Designing a minibinder for calmodulin

The target is calmodulin from Myxobolidae, possibly a single domain of it: MSGELKEAFNHNDHNGNGRITFTELDSALRCLGKMHTATELKDLVKDMGKSETDLFNMDDFRSLCDNIRRDIFNSKNVVLDAFKTFDKNEDGFVSVAEIRHILTTMGEKLSDEEAKDFIKDADPEGNGRIQYAQFCNSLTESVH

The starting binder is: MSYYERKLKRYERLYKLVEKRIKYFDKYFDDNPESDISKEDIEYYKILVFLENRYREKIKQYKEAIANE

Co-folded model of the target and the binder:
């Protein structure tokens, strides 16, 4: 991936000076298979304190690759399909144990308190499973 | 500590946990060709990104609730 980032950036660095335009940035991201709208890219660039008229170096490109990956993966349909991968009974539920596994797979175990916090958020009635379509829709629920 | 402050701390802990796992996967995906990355890792990553955004929103909401006390 880091070698691929460098190759995609350099391929689109038509002046060879380590700084690429917004159009070249868009092309470099597509070389890596990133999916974005023009508005999404404009917003991401603005969030880093730049604009469409600025030039972008390798560090900017790496940052955007990370952010675009996250933004694409945050769409509701993408997340629902991801949960379906773990819905073994095809019944609209995923076990709390499976989600806890995701949170602990690459590092230290969840503390008992962290596990309790997550379970209370995702399965407030204590059923041992998550109705993930409803859970995905709860992003905008008011706090209580 | 108030109710809203306890809730805020809970979501801040969860956010840090998920952020750490996402950073691990970001590096893993950067260091490995897509042919070596399993479908399950990609699907787990999608769920982690969702959780990060959910916990970020919860943190924002509880900070606003505290500010309005």
């Amino acid at each position: 991936m880091s070698g691929e980032l460098k190759e995609a950036f350099n391929h689109n660095d038509h002046n060879g000076n380590g700084r690429i335009t917004f159009t070249e940035l868009d092309s470099a991201l597509r070389c890596l298979g990133k999916m974005h709208t023009a508005t999404e890219l404009k917003d991401l660039v603005k969030d880093m304190g730049k604009s469409e008229t600025d030039l972008f170096n390798m560090d900017d490109f790496r940052s955007l690759c990370d952010n675009i990956r996250r933004d694409i993966f945050n769409s509701k349909n993408v997340v629902l399909d991801a949960f379906k991968t773990f819905d073994k009974n095809e019944d609209g539920f995923v076990s709390v144990a499976e989600i806890r596994h995701i949170l602990t797979t690459m590092g230290e175990k969840l503390s008992d308190e962290e596990a309790k916090d997550f379970i209370k958020d995702a399965d407030p009635e204590g059923n041992g499973r998550i109705q993930y379509a409803q859970f995905c829709n709860s992003l905008t629920e008011s706090v209580h | 500590m108030s109710y809203y402050e306890r809730k805020l701390k809970r979501y801040e802990r969860l956010y840090k946990l998920v952020e750490k796992r996402i950073k691990y996967f970001d590096k893993y995906f950067d260091d490995n060709p897509e042919s070596d990355i399993s479908k399950e890792d990609i699907e787990y990553y999608k769920i982690l990104v969702f959780l990060e955004n959910r916990y970020r929103e919860k943190i924002k909401q509880y900070k606003e609730a505290i500010a309005n006390e």

All structures and binding effects described here are predicted by computer, and none is measured in a laboratory.

Problem: Does R13->W/V49->L improve predicted binding over the starting design, or is it a liability?

Solution: Neither; it is neutral. Binder W13 trades arginine's salt bridge to target D117 for a hydrogen bond and rests against target E114. L49 reaches target M35 and I72, where valine has no lasting partner. Binder Y11 loses target D121, so gains and losses may cancel. The starting design remains the reference, meaning the best design so far, on which each variant is built.

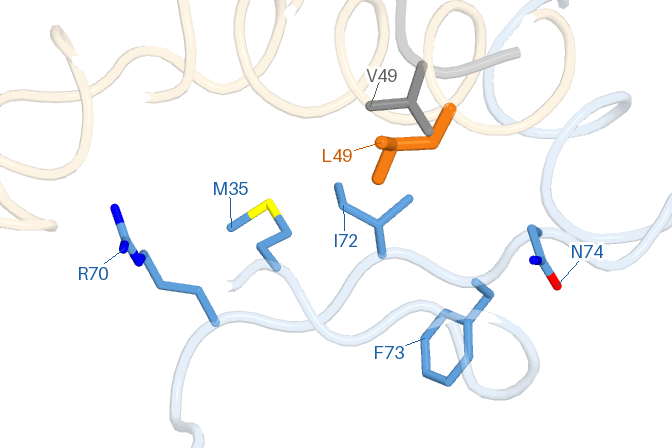
V49->L, with the old side chain in gray, the new one in orange and target M35, R70, I72, F73 and N74 in blue. Only one of the repeated predictions is pictured each time, with dashes for its possible hydrogen bonds; only those that persist from model to model count as bonds in the text.

Problem: Determine whether R10->F/R54->Y retains, exceeds or falls short of the reference's predicted binding.

Solution: It falls short and is set aside. The two binder arginines form salt bridges with target D117 and D121, respectively. F10 instead lies against target D117, F118 and D121, while Y54 hydrogen bonds to D121. Neutral rings are probably poor substitutes for positive charges beside these aspartates.

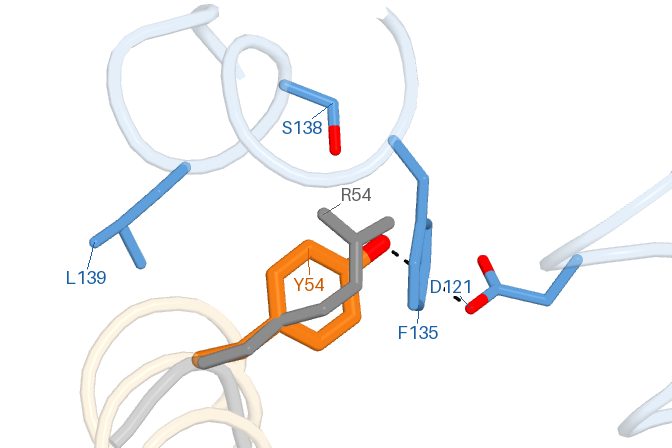
R54->Y beside target D121, F135, S138 and L139.

Problem: For D30->E/F50->H, indicate the direction of any change in predicted binding.

Solution: There is no clear change, and the reference stands. Binder F50 sits among target V79, F83, F135 and C136. H50 keeps only V79, but gains a hydrogen bond to target N74 as the binder shifts, which may offset the lost hydrophobic contact. Binder position 30 has no stable partner with either side chain.

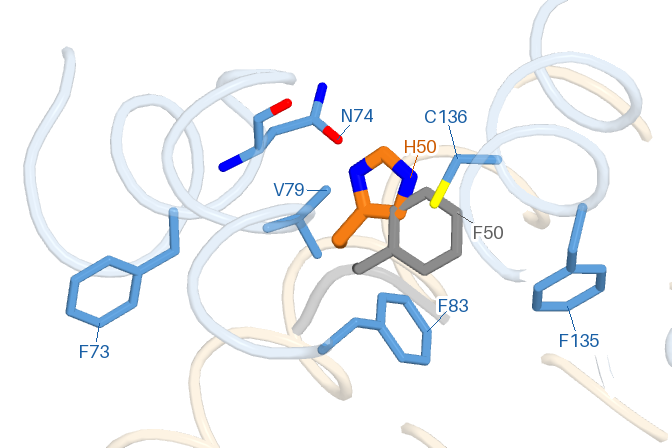
F50->H among target N74, V79, F83, F135 and C136.

Problem: Is it true that Y45->E/K58->R leaves predicted binding unaffected?

Solution: No, predicted binding rises, and this variant becomes the reference. Binder K58 only grazes target E141 and V143, whereas R58 hydrogen bonds to the backbone of target S138 and lies along L139 and V143. Binder position 45 has no steady contact before or after. Arginine's reach and hydrogen bond donors offer a plausible explanation, though neither mutation is tested alone.

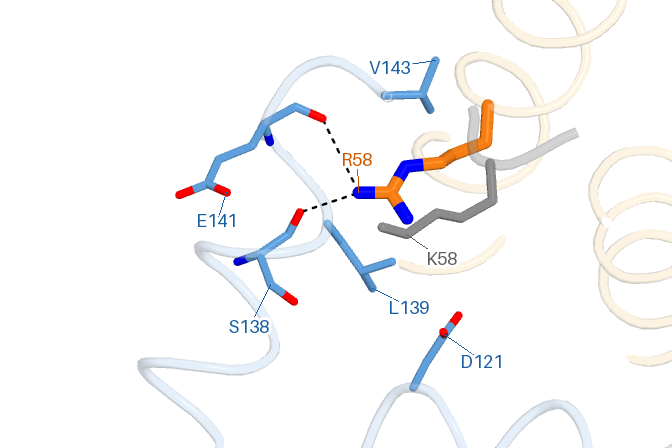
K58->R near target S138, L139, E141 and V143.

Problem: Does E43->A/E45->Y make the binder stickier in the model?

Solution: Yes, it is predicted to be stickier and becomes the reference. Binder A43 touches target A82, T85 and F86, just as glutamate does. Y45, the starting residue restored, merely brushes target R70, and binder Y55 gains target L139. Removing a charge from a largely nonpolar patch may help, but the contacts change too little to settle the cause.

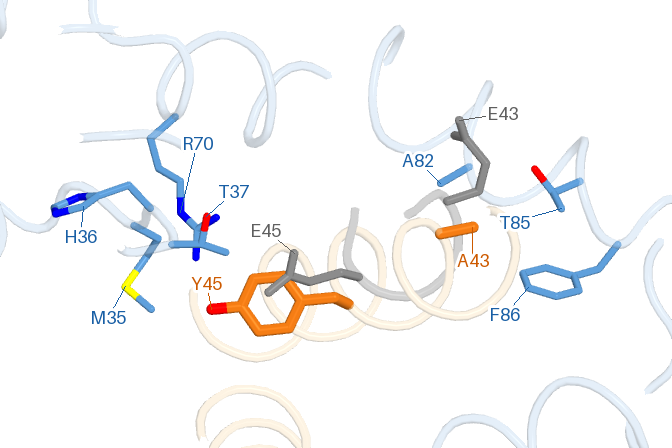
E43->A/E45->Y with target M35, R70, A82, T85 and F86.

Problem: Is R21->Q/Y24->W an improvement to predicted binding, or a liability?

Solution: It is an improvement, and both mutations join the reference. Binder R21 touches target L103 through T105 and forms a salt bridge with E108. Q21 instead hydrogen bonds to the E108 backbone and meets target L110. Binder position 24 moves from target T105 to G107 and E108, where glycine's lack of a side chain may let the broad tryptophan ring settle close. The whole binder also repositions, so the benefit cannot be assigned to either mutation.

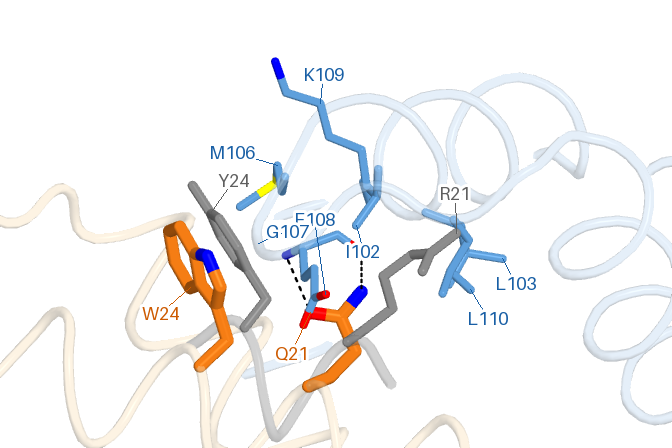
R21->Q/Y24->W beside target L103, G107, E108 and L110.

Problem: Does Q21->R/F50->M retain, exceed or fall short of the reference's modelled binding?

Solution: It falls short and is dropped. Binder R21 keeps the backbone hydrogen bond to target E108, adds another to K109 and forms a salt bridge with E114. M50 keeps target V79 but exchanges F73 and C136 for F83 and L139. Since position 21 gains contacts, losing the ring at 50 seems the likelier cost.

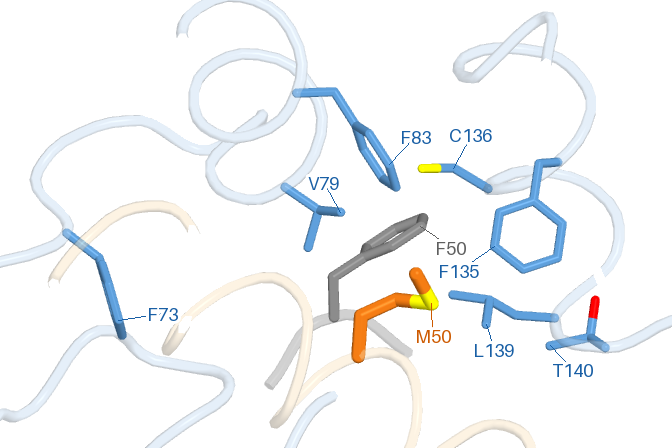
F50->M among target F73, V79, F83, C136 and L139.

Problem: In which direction, if any, does K20->Q/Y62->M move predicted binding?

Solution: Downward, so the reference stays. Binder K20 forms a salt bridge with target E108, which neutral Q20 scarcely reaches. M62 preserves tyrosine's contact with target V143, while binder Y11 loses target D121. The missing charge pair is a reasonable suspect, although it is not isolated.

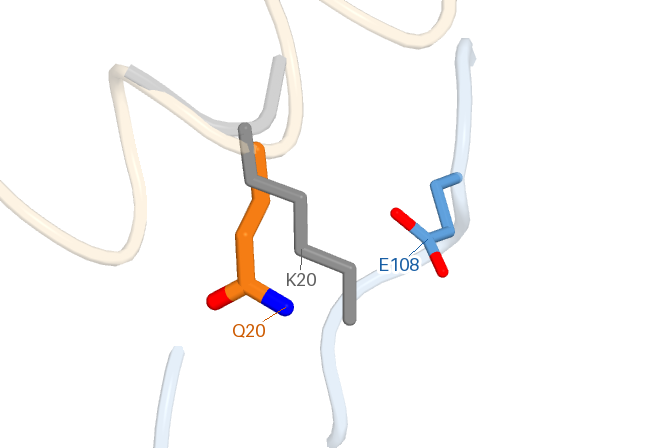
K20->Q next to target E108.

Problem: Is it true that K20->Y/W24->N has no effect on computed binding?

Solution: No, computed binding drops, and the variant is discarded. Binder Y20 gives up the salt bridge to target E108. N24 hydrogen bonds to the backbone of target M106 but no longer covers G107 and E108, and binder Q21 loses E108 too. New salt bridges from binder R10 and R13 apparently cannot make up for the reduced contact with this loop.

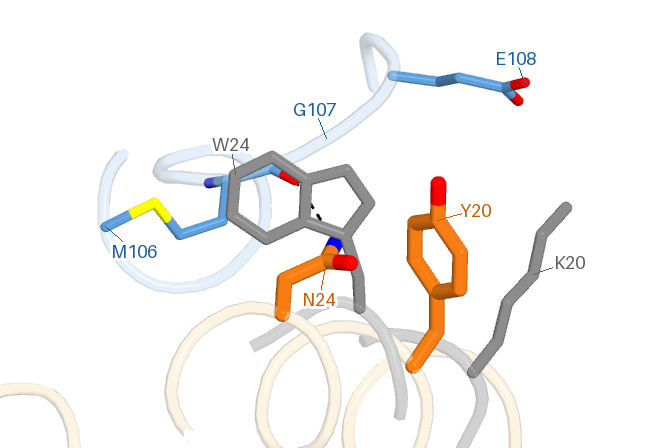
K20->Y/W24->N beside target M106, G107 and E108.

Problem: Is Y44->R/I47->Y expected to make the binder stickier?

Solution: No, it is predicted to be far less sticky and is not kept. Binder Y44 rests on target I102, L103 and M106; R44 keeps only I102 and hydrogen bonds to T105. Binder I47 fits against target A82, F83 and F86, whereas Y47 meets F83, I99 and L103, and the binder shifts. Added charge and bulk probably disturb the fit to this hydrophobic surface.

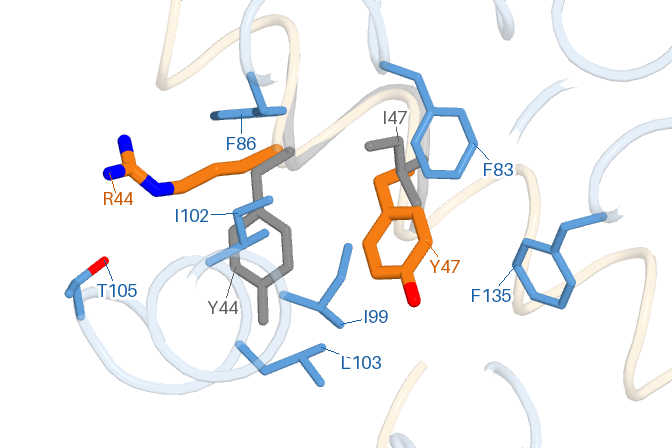
Y44->R/I47->Y among target F83, F86, I99, I102, L103 and T105.

Problem: Does D30->H/E40->R help predicted binding, or is it a liability?

Solution: Neither, and the reference is unchanged. Binder R40 keeps glutamate's contact with target F86 and adds a salt bridge to target E98. Binder position 30 goes from no lasting contact to skimming target R30 and C31. The new salt bridge brings no evident benefit, perhaps because water competes for both charges.

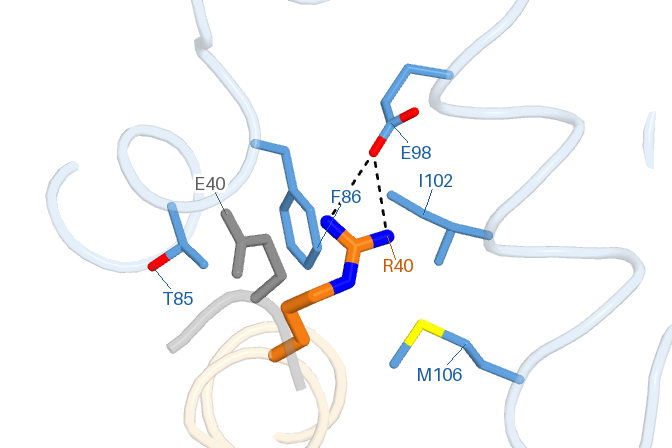
E40->R near target T85, F86 and E98.

Problem: Determine whether I22->Q/I47->S matches, exceeds or falls short of the reference in predicted binding.

Solution: It falls far short and is set aside. Binder position 22 has no steady target contact in either form. Small, polar S47 only grazes target V79, A82 and F83, where isoleucine sits firmly against A82, F83 and F86. Lost hydrophobic packing is the likely cause, though Q22 could also affect the binder's own fold.

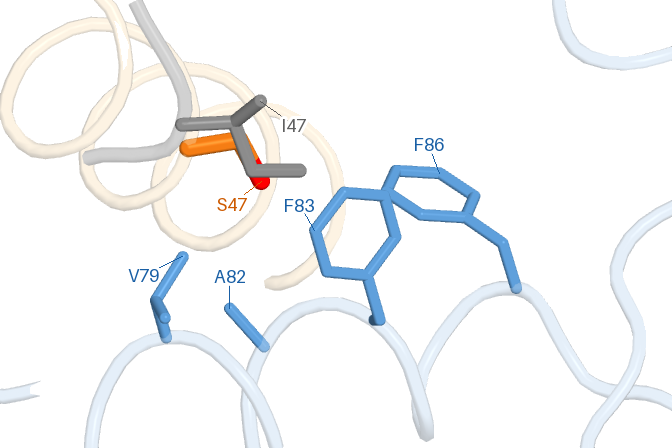
I47->S facing target V79, A82, F83 and F86.

Problem: For R10->W/Y55->H, indicate which way modelled binding moves, if at all.

Solution: It moves downward, and the reference holds. Binder W10 stays against target D117, K120 and D121 but lacks arginine's salt bridge and backbone hydrogen bond to D117. H55 loses tyrosine's contact with target F118 and its hydrogen bond to D121. Binder L14 also parts from F118, so both polar and hydrophobic losses may contribute.

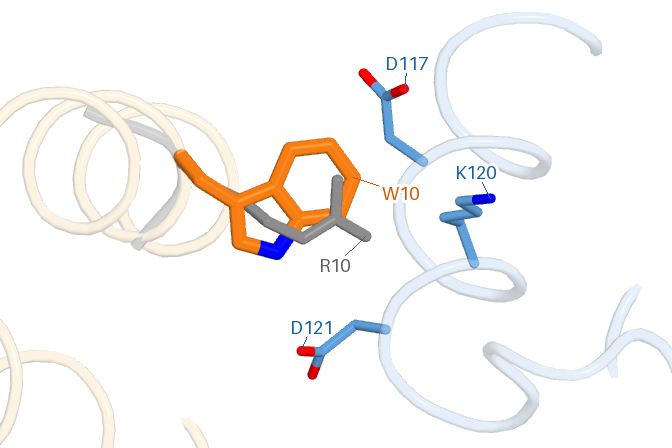
R10->W beside target D117, K120 and D121.

Problem: Is it true that predicted binding is unaffected by Q21->N/Y44->F?

Solution: Yes, essentially, so the reference is retained. Binder N21 loses target L110 but still hydrogen bonds to the E108 backbone. F44 covers target I102, L103 and M106 as tyrosine does. A shorter amide at 21 thus seems adequate, and the hydroxyl at 44 dispensable.

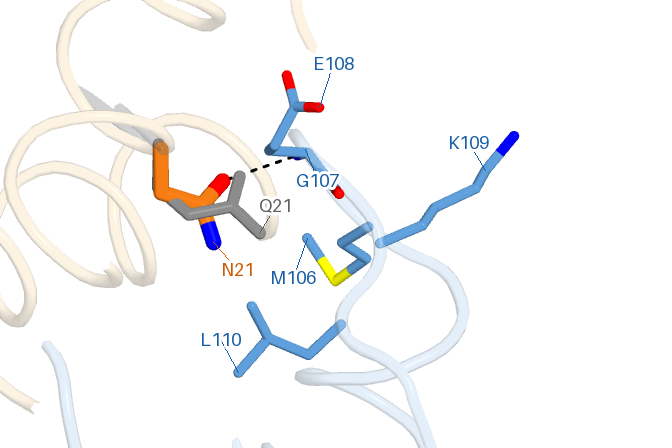
Q21->N along the target loop from M106 to L110.

Problem: Does F50->Q/E52->L make the modelled binder stickier?

Solution: No, it is predicted to be far less sticky and is dropped. Binder Q50 keeps target V79 and meets L139, but loses F73 and C136. L52 reaches target R30, where glutamate has no lasting partner. Placing a flexible polar amide in the ring's largely hydrophobic site probably costs more than that new contact returns.

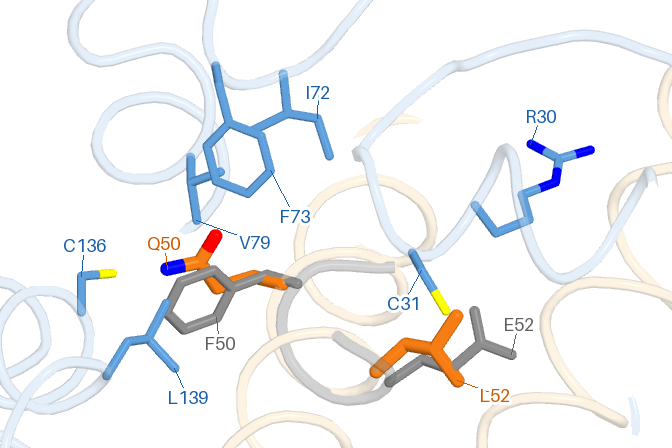
F50->Q/E52->L with target R30, F73, V79, C136 and L139.

Problem: Does I47->M/R58->L improve computed binding, or is it a liability?

Solution: It is a liability and is not carried forward. Binder M47 retains isoleucine's partners, target A82, F83 and F86. The L58 side chain cannot hydrogen bond to the backbone of target S138 and hardly reaches L139 or V143. The visible loss is at 58, but methionine's greater flexibility could also carry a cost.

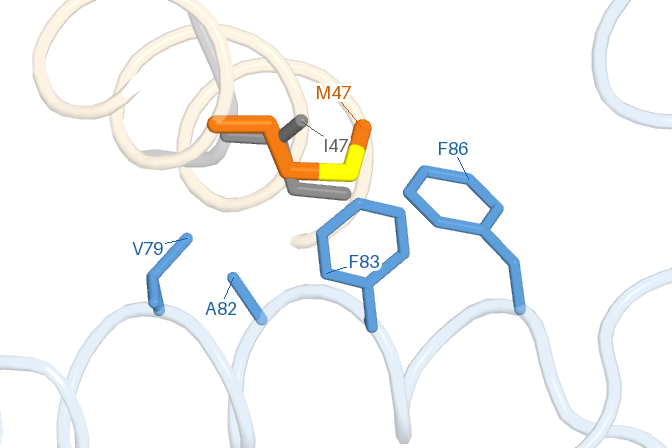
I47->M against target V79, A82, F83 and F86.

Problem: Does Y44->F/F50->A retain, exceed or fall short of the reference's predicted binding?

Solution: It falls far short, leaving the reference in place. Binder F44 keeps target I102, L103 and M106, while A50 loses target F73 and C136 and touches only V79. Binder R58 also loses target S138 and L139. Because Y44->F is tolerated alongside Q21->N, removing the ring at 50 is the probable cause.

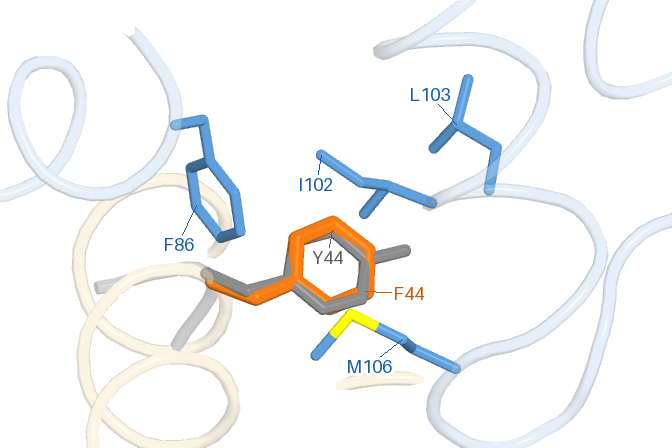
Y44->F among target F86, I102, L103 and M106.

The best design overall carries R21->Q/Y24->W/E43->A/K58->R, with position 45 back to its original tyrosine. It is predicted to bind far better than the start, and its interface is modelled with confidence.

Its sequence is: MSYYERKLKRYERLYKLVEKQIKWFDKYFDDNPESDISKEDIAYYKILVFLENRYRERIKQYKEAIANE

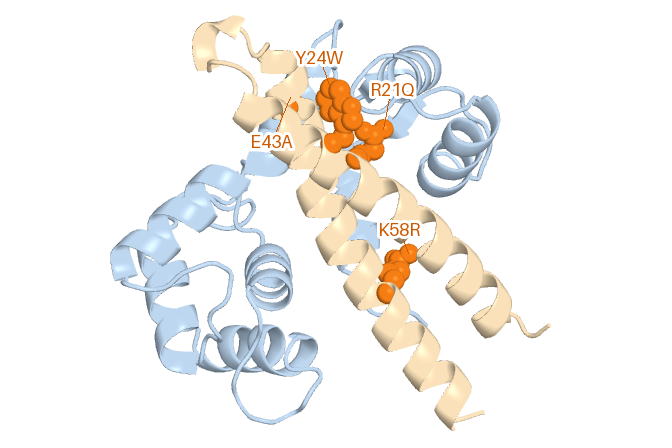
The final complex, with the target in pale blue, the binder in pale orange and side chains that differ from the start as orange spheres.

Since the mutations come in pairs, the preferences of single positions are inferences. The predictions favor a hydrophobic center on the binder's second helix: isoleucine at 47 against target A82, F83 and F86, phenylalanine at 50 against target F73, V79 and C136, and tyrosine or phenylalanine at 44 over target I102, L103 and M106. Histidine is tolerated at 50 in an early design with a shifted fit, which suggests that a flat ring matters there. Small, uncharged alanine suits binder position 43.

Around that center, the predictions favor binder arginine at 10 and lysine at 20 to pair with target D117 and E108, respectively. They also favor side chains that engage the target's backbone: an amide at 21 for target E108, tryptophan at 24 over target G107, and arginine at 58 for target S138. They argue against shrinking or enlarging binder I47, removing the ring at 50, or neutralizing the positive charges at 10, 20 and 58. Extra salt bridges elsewhere do not reliably improve predicted binding and are a poor trade for these contacts.